# Fitting a minibinder to protocadherin beta-13

Our target was a cadherin domain of human protocadherin beta-13: MLVKVSESSPPGTTFPLKNAEDLDVGQNNIENYIISPNSYFRVLTRKRSDGRKYPELVLDKALDREEEAELRLTLTALDGGSPPRSGTAQVYIEVLDVNDNAPEF

And our starting point was this 93-residue minibinder: GPYKNFFLYVQVKYDKKDRPKRLAFELYEGDKPLVVVMDDVRDKSEKEIKKLAKETSRIIIMYFGLKVKGKPSVIINKKGRPVIVIKLKRLNQ

Computed backbone of the complex, before any changes:
């Protein structure tokens, strides 16, 4: 899944991961999400009004496109089994220049 | 190498009005962070948060192939809030 993030995004900005609910963990009851280690993003498990859970990326550290123009992270969904079952997806983060956000006319 | 012990830190993060906001789980191998898991708990009672902390800890511990080593301890963070510290080791250690 592709996420485009402005380098001007302040720490604390969140990015919902729309299709992560579709990850196959076998039991359909996703309980948590984890994200591969990185310097910029954490993952927060949120709950919809219908009870389904989804992940949001939380930006912890200001982005610098000159330092890191793209990130490739592994998102893992976990169920509540014993042992837990999991499903994974790749998250591609493209860091946009502030000028890349200019309106197109 | 020397990193044979794992630590799971479990704490509630609060909003500016001192209401529970997030439940955070941080897994370490020695002093190196491995993973951070967070749950939104703004709609949950203290009892529900405690239940979620136990179940989510179990999921993380089992997923990483770890087991609890001794009794959990409690430390106090800079804001005066408790942090549960769970010592762990690999199942086959």
């Amino acid at each position: 899944m592709l996420v485009k993030v402005s380098e001007s995004s302040p720490p604390g900005t969140t990015f919902p991961l729309k299709n992560a609910e579709d990850l196959d963990v076998g039991q359909n009851n996703i309980e948590n999400y984890i994200i591969s280690p990185n310097s910029y993003f954490r993952v927060l498990t949120r709950k919809r009004s219908d009870g389904r859970k989804y992940p949001e990326l939380v930006l912890d550290k200001a982005l610098d496109r000159e330092e890191e123009a793209e990130l490739r992270l592994t998102l893992t969904a976990l169920d509540g089994g014993s042992p837990p079952r999991s499903g994974t997806a790749q998250v591609y983060i493209e860091v946009l220049d502030v000028n890349d956000n200019a309106p197109e006319f | 190498g020397p990193y044979k012990n794992f630590f799971l830190y479990v704490q509630v993060k609060y909003d500016k009005k001192d209401r529970p906001k997030r439940l955070a789980f941080e897994l370490y191998e020695g002093d190196k962070p491995l993973v951070v898991v967070m749950d939104d708990v703004r709609d949950k009672s203290e009892k529900e948060i405690k239940k979620l902390a136990k179940e989510t800890s179990r999921i993380i511990i089992m997923y990483f192939g770890l087991k609890v080593k001794g009794k959990p301890s409690v430390i106090i963070n800079k804001k005066g809030r408790p942090v549960i510290v769970i010592k762990l080791k690999r199942l086959n250690q």

Let's begin with the site. The binder's third strand lay against the target strand carrying Arg42, Leu44, Thr45 and Arg46. Next door, the binder's first helix covered target Ile34 and Leu78 and reached the loop from Gly80 to Pro84. Both chains had an Arg42, so I'll say whose I mean.

Every structure and outcome here came from computation, and none from experiment. A script chose the swaps, and each mutant was compared with the best design so far, which I'll call the parent sequence.

## 1. D40E and R58Y

When D40E and R58Y went into the binder, predicted affinity for the target fell. Binder Asp40 had made a salt bridge with target Arg46, and binder Arg58 had hydrogen-bonded to the target's Gly80–Ser82 loop. The mutant could not be placed reliably, so I can only suggest that a longer acid or a rigid ring upset that geometry.

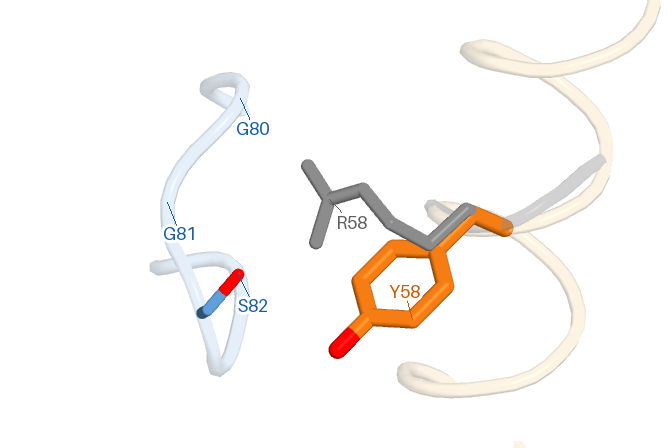
R58Y laid onto the parent's pose, with the old side chain gray, the new one orange, and target Gly80, Gly81 and Ser82 blue. The close-ups each come from a single predicted structure, whose polar contacts are dashed; the text counts only contacts that most of the models share.

## 2. V37L, E55S and R58L

The binder bearing V37L, E55S and R58L was predicted to stick less well than the parent sequence. Binder Val37 and Glu55 had only grazed the target, whereas Arg58 had made hydrogen bonds that a leucine side chain cannot. That made R58L a suspect, though no trustworthy complex emerged.

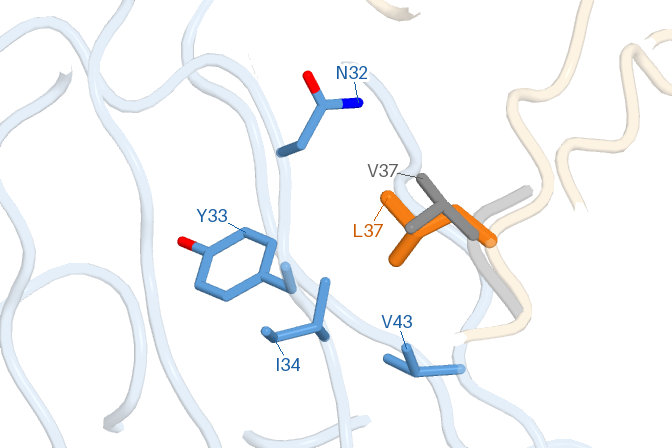
V37L laid onto the parent's pose, near target Asn32, Tyr33, Ile34 and Val43.

## 3. V35M

For V35M, the computed verdict was destabilizing for binding. Val35, on the binder's third strand, had rested against target Ile34. Methionine is also hydrophobic, and with no dependable pose, the contacts did not explain the drop.

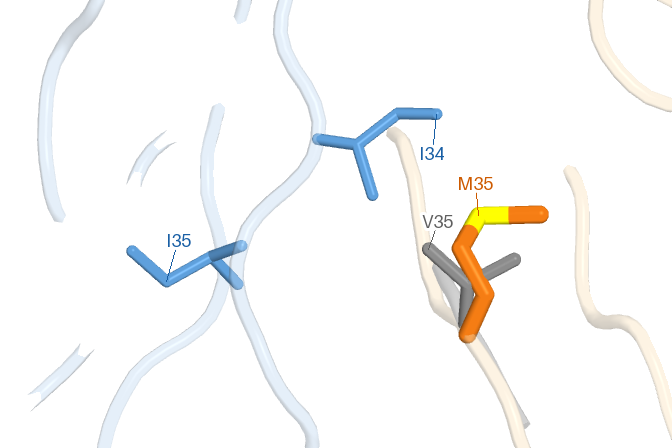
V35M beside target Ile34 and Ile35.

## 4. E55Y

Putting E55Y into the binder lowered its predicted affinity. Glu55, on the binder's helix, had just brushed target Gly80. A bulky ring may have suited that edge poorly, but the docking was too uncertain to tell.

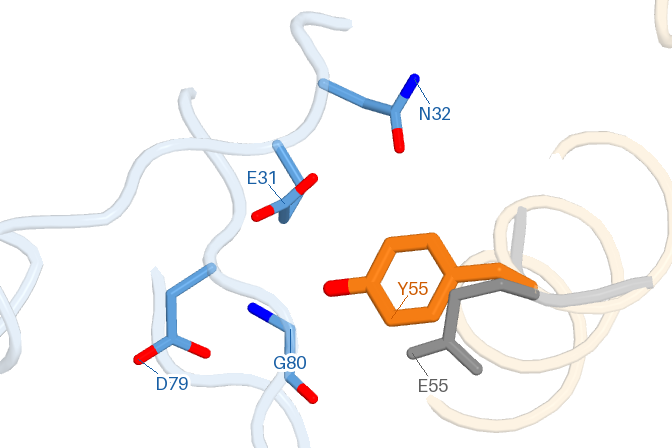
E55Y laid onto the parent's pose, near target Glu31, Asn32, Asp79 and Gly80.

## 5. R42Q and Y63W

With R42Q and Y63W, the binder was expected to hold on more weakly than the parent sequence. The first swap removed a positive charge from a binder loop near target Arg46. The second enlarged a ring that had lain against target Ile34 and Leu78. Crowding there was possible, though no clear pose showed it.

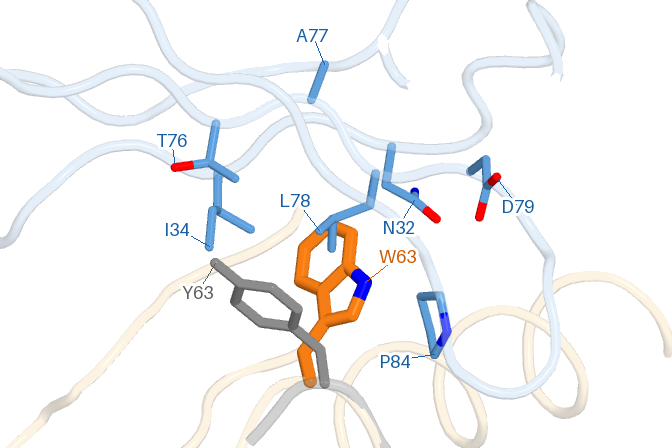
Y63W laid onto the parent's pose, near target Ile34, Thr76, Leu78 and Pro84.

## 6. R22Y, K54E and R58K

Next came R22Y, K54E and R58K, together predicted to destabilize binding. Binder Arg22 had leaned on target Leu44, while binder Lys54 had no lasting partner. Lysine at 58 kept the charge but lacked arginine's forked set of hydrogen-bond donors. With three swaps and an unsettled pose, the cause stayed open.

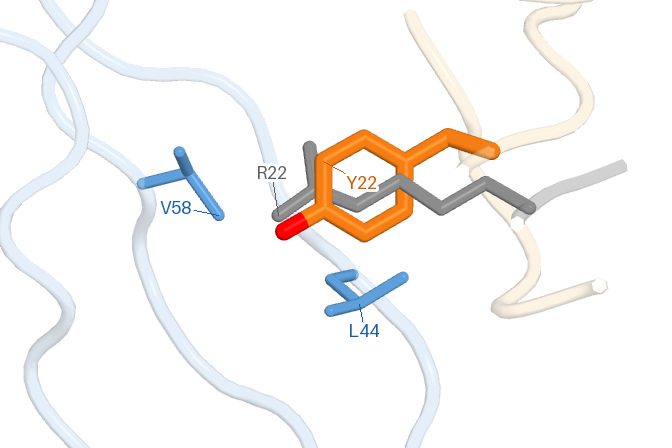
R22Y beside target Leu44 and Val58.

## 7. M38F, D39A and Y63D

When M38F, D39A and Y63D were introduced, computed affinity dropped. Binder Met38 had nestled among target Arg42, Leu44 and Val58, and binder Asp39 had hydrogen-bonded to target Asn32. Y63D also put an acid where a ring had covered hydrophobic surface. Any of these could have hurt, and the model offered no firm arrangement.

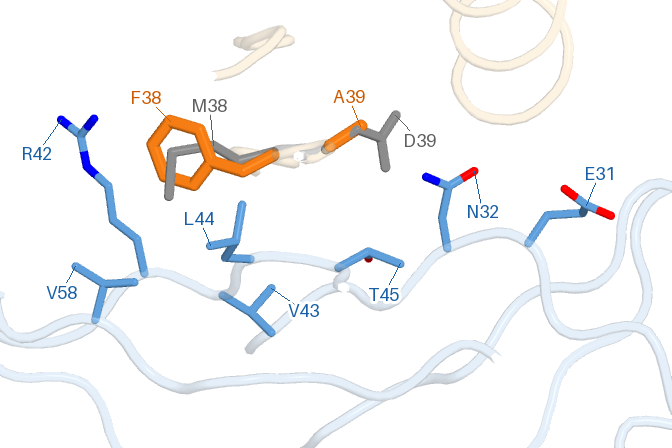
M38F and D39A laid onto the parent's pose, near target Asn32, Arg42, Leu44 and Val58.

## 8. M38R and R42K

The mutant carrying M38R and R42K was modelled as sticking worse than the parent sequence. Its placement was doubtful, but the charges looked awkward: M38R added a positive one near target Arg42, and R42K kept one near target Arg46.

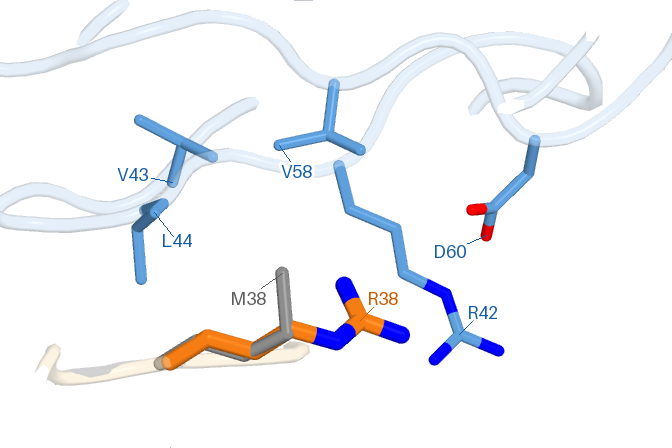
M38R laid onto the parent's pose, near target Arg42, Leu44, Val58 and Asp60.

## 9. K13E, V35M and V36N

The computed verdict on K13E, V35M and V36N was strongly stabilizing for binding, and this mutant became the parent sequence. On the binder's first strand, Lys13 had faced the like charge of target Arg42, and Glu13 formed a salt bridge with it. Binder Asn36 still lay against that arginine, but added a backbone-to-backbone hydrogen bond with target Ile35 and a bond to the backbone of target Val43. Binder Met35 stayed on target Ile34.

Elsewhere, binder Pro33 met target Pro37, while binder Asp40 lost its backbone bond to target Thr45. Remember that V35M alone had fared worse, so I would suspect the other swaps or the combination, though neither K13E nor V36N was isolated.

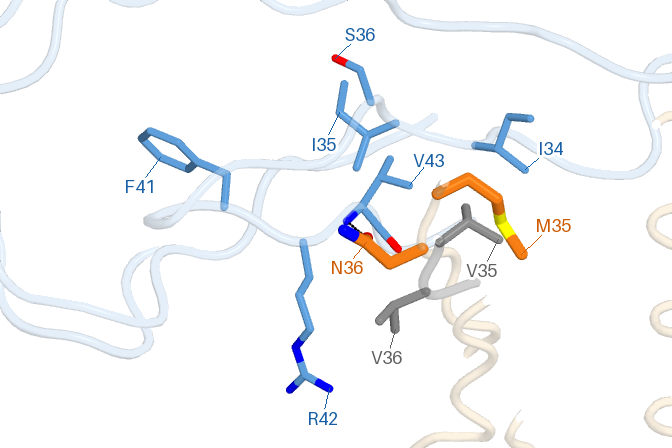
V36N and V35M with target Ile34, Ile35, Phe41, Arg42 and Val43.

## 10. R22M and D39T

When R22M and D39T went in, predicted affinity fell sharply. Binder Arg22 had covered target Leu44 and Val58, despite the nearby charge of target Arg42. Removing that repulsion may not have paid for disturbing the packing, or the bond from binder Asp39 to target Asn32. No convincing complex was available to check.

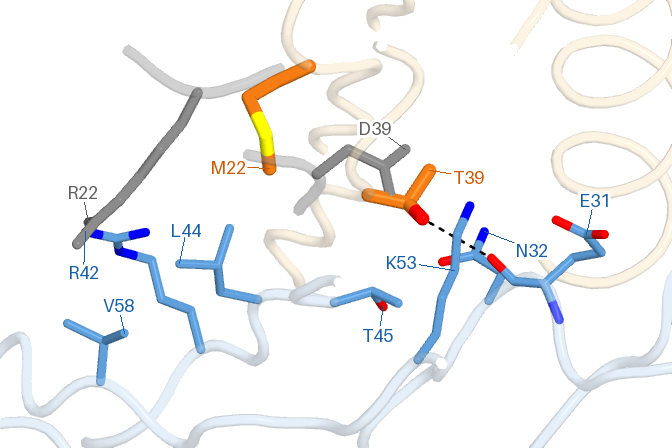
D39T and R22M with target Asn32, Arg42, Leu44 and Val58.

## 11. M38Q and D39G

The binder bearing M38Q and D39G was predicted to stick far less well than the parent sequence. Binder Met38 had combined side-chain packing with backbone bonds to target Val43 and Thr45. A polar glutamine followed by a flexible glycine plausibly loosened this stretch of strand, although the pose was unresolved.

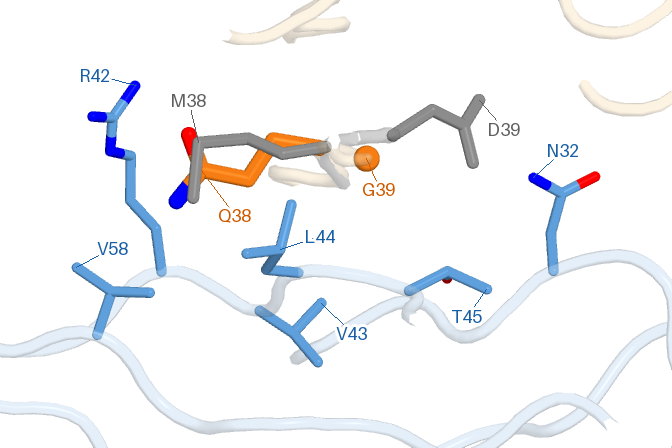
M38Q and D39G laid onto the parent's pose, near target Asn32, Val43, Leu44 and Thr45.

## 12. R58I

R58I on its own came out as strongly destabilizing for predicted binding. Binder Arg58 had hydrogen-bonded to target Ser82 and the backbone of Gly80 and Gly81. Isoleucine found no steady partner, and neighbouring binder Ile59 lost touch with target Gly80. Here a single swap let us see that the arginine mattered, probably because a glycine-rich loop exposes backbone to a long hydrogen-bond donor.

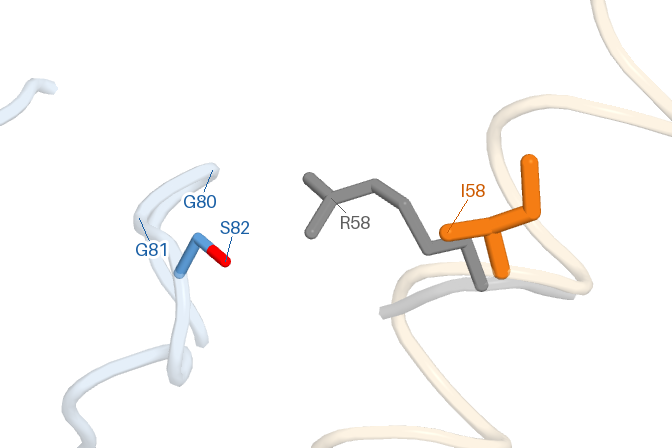
R58I beside target Gly80, Gly81 and Ser82.

## 13. E55R and T56S

Putting E55R and T56S into the binder raised its predicted affinity, and both swaps were carried forward. These helix positions had hardly met the target before. Now binder Arg55 lay against target Glu31 in a salt bridge, and binder Ser56 hydrogen-bonded to target Asn32.

There was a trade along the strand: binder Asp40 regained its backbone bond with target Thr45, while binder Asn36 lost its bonds to target Ile35 and Val43. The gains apparently outweighed the losses, but we can't divide the credit between the swaps.

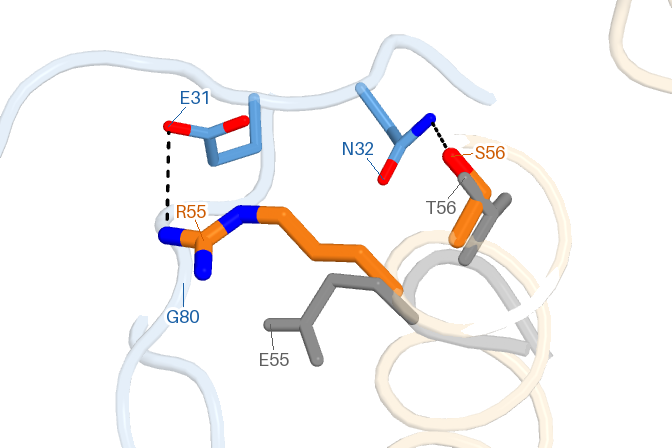
E55R and T56S with target Glu31, Asn32 and Gly80.

## 14. N36Q, S56A and F64Y

With N36Q, S56A and F64Y, the binder was expected to stick worse than the parent sequence. Binder Gln36 still rested on target Arg42, but Ala56 had no hydroxyl to offer target Asn32, and Tyr64 only skimmed target Ile34. Binder Arg58 also lost its bond to target Gly81. These losses may have added up, despite some contacts gained along the strand.

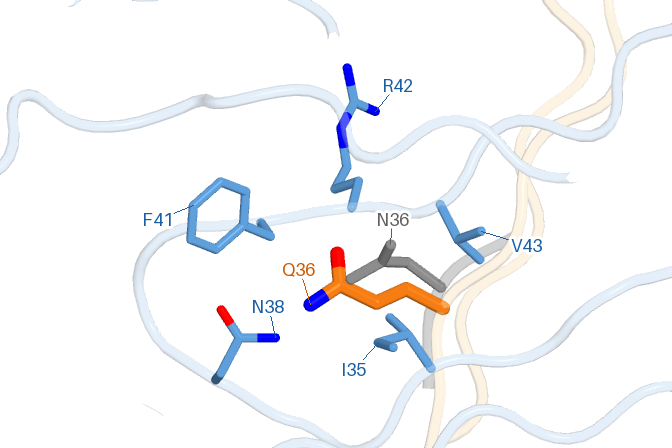
N36Q with target Ile35, Phe41, Arg42 and Val43.

## 15. V37A

For V37A, the computed verdict was strongly stabilizing for binding, and the swap joined the parent sequence. Binder Ala37 touched target Ile34, just as valine had. The difference appeared next door, where binder Asn36 recovered its bonds to the backbone of target Ile35 and Val43 and added one to that of Phe41.

My reading is that a smaller side chain let the strand settle closer. So when you judge a swap, look at its neighbours too.

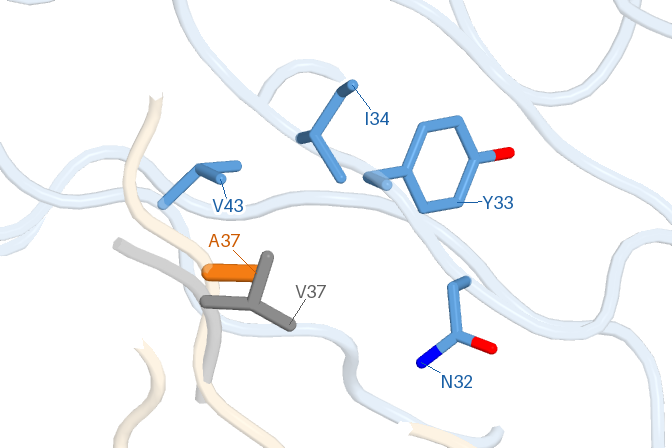
V37A among target Asn32, Tyr33, Ile34 and Val43.

## 16. M38R

When M38R went in alone, predicted affinity fell. Binder Arg38 kept the backbone bonds to target Val43 and Thr45, but no longer packed against Val43 or Val58, and it brought a positive charge close to target Arg42. Binder Glu13 lost its salt bridge to that arginine as well. Repulsion and poorer packing probably both contributed.

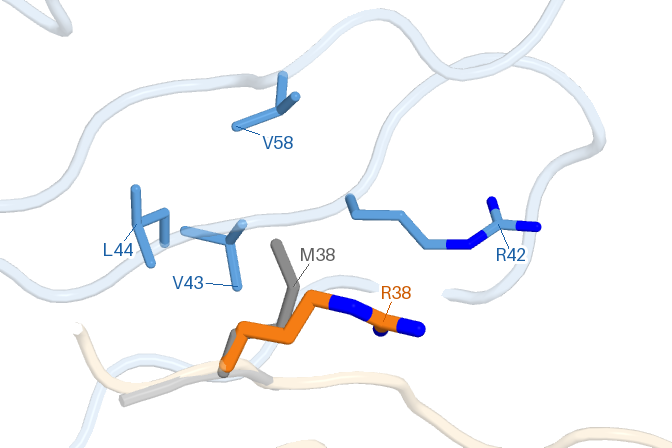
M38R with target Arg42, Val43, Leu44 and Val58.

## 17. M35I, D39L and F64R

The mutant bearing M35I, D39L and F64R was modelled as binding much more weakly than the parent sequence. Binder Ile35 stayed on target Ile34, but binder Arg64 gave up the contact phenylalanine had made there. Binder Leu39 exchanged a hydrogen bond with target Asn32 for packing against Thr45. Either loss could have been costly.

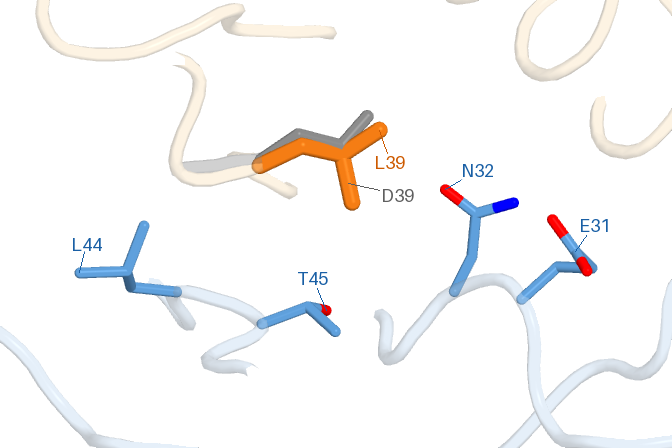
D39L with target Glu31, Asn32, Leu44 and Thr45.

## 18. N36M, S56R and F64Y

Together, N36M, S56R and F64Y were computed to destabilize binding. Binder Met36 kept its backbone bond with target Ile35 and packed more widely, but lost the bonds to target Phe41 and Val43. Binder Arg56 gained a salt bridge with target Glu31, yet came near the like charge of target Lys53. Binder Tyr64 remained on target Ile34. The new contacts seemingly did not cover the costs.

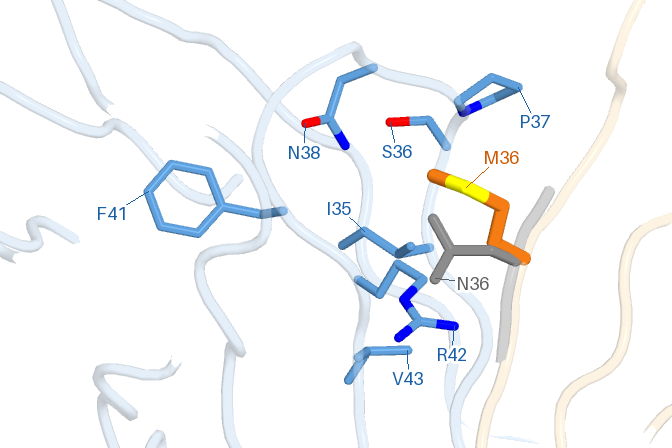
N36M with target Ile35, Pro37, Phe41, Arg42 and Val43.

## 19. L34D, R58I and Y63I

With L34D, R58I and Y63I in the binder, predicted affinity dropped steeply. Binder Leu34 had scarcely reached the target, while Tyr63 had spread across target Ile34, Thr76, Leu78 and Ser86. No reliable pose emerged, but R58I had been very damaging alone and may have explained much of this.

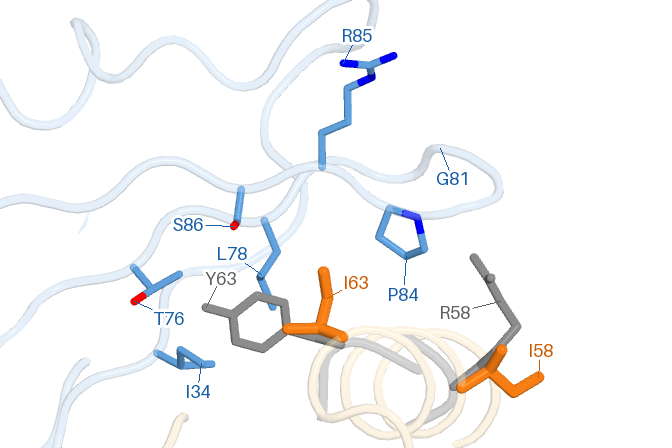
Y63I and R58I laid onto the parent's pose, near target Ile34, Thr76, Leu78, Gly81 and Ser86.

## What this target wants

The best design carried K13E, V35M, V36N, V37A, E55R and T56S, and was predicted to bind far better than the start, in a confidently modelled complex.

Here is its sequence: GPYKNFFLYVQVEYDKKDRPKRLAFELYEGDKPLMNAMDDVRDKSEKEIKKLAKRSSRIIIMYFGLKVKGKPSVIINKKGRPVIVIKLKRLNQ

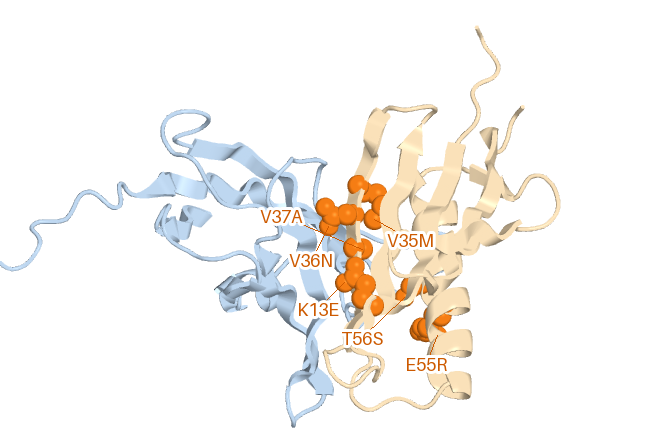
The whole final complex, with the target pale blue, the binder pale orange, and side chains that differ from the start as orange spheres.

So what did the predictions favor? First, a binder strand hydrogen-bonded to the target's backbone, with asparagine at 36, a small alanine at 37, and methionine at 38 against target Leu44 and Val58.

Second, they favored well-matched polar partners. The clearest was binder Arg58 at the target's Gly80–Ser82 loop. With less direct support, binder acids at 13 and 40 answered target Arg42 and Arg46, binder Arg55 answered target Glu31, and binder Asp39 and Ser56 shared target Asn32.

Third, they favored keeping hydrophobic cover over the patch around target Ile34 and Leu78, supplied by binder Met35, Ile59, Tyr63 and Phe64.

As for what to avoid, the predictions argued against replacing the binder's Arg58, putting a positive charge at 38, or adding bulk at 37. More tentatively, since those swaps came in groups, they also argued against giving up Asp39 or trading the rings at 63 and 64 for charged side chains.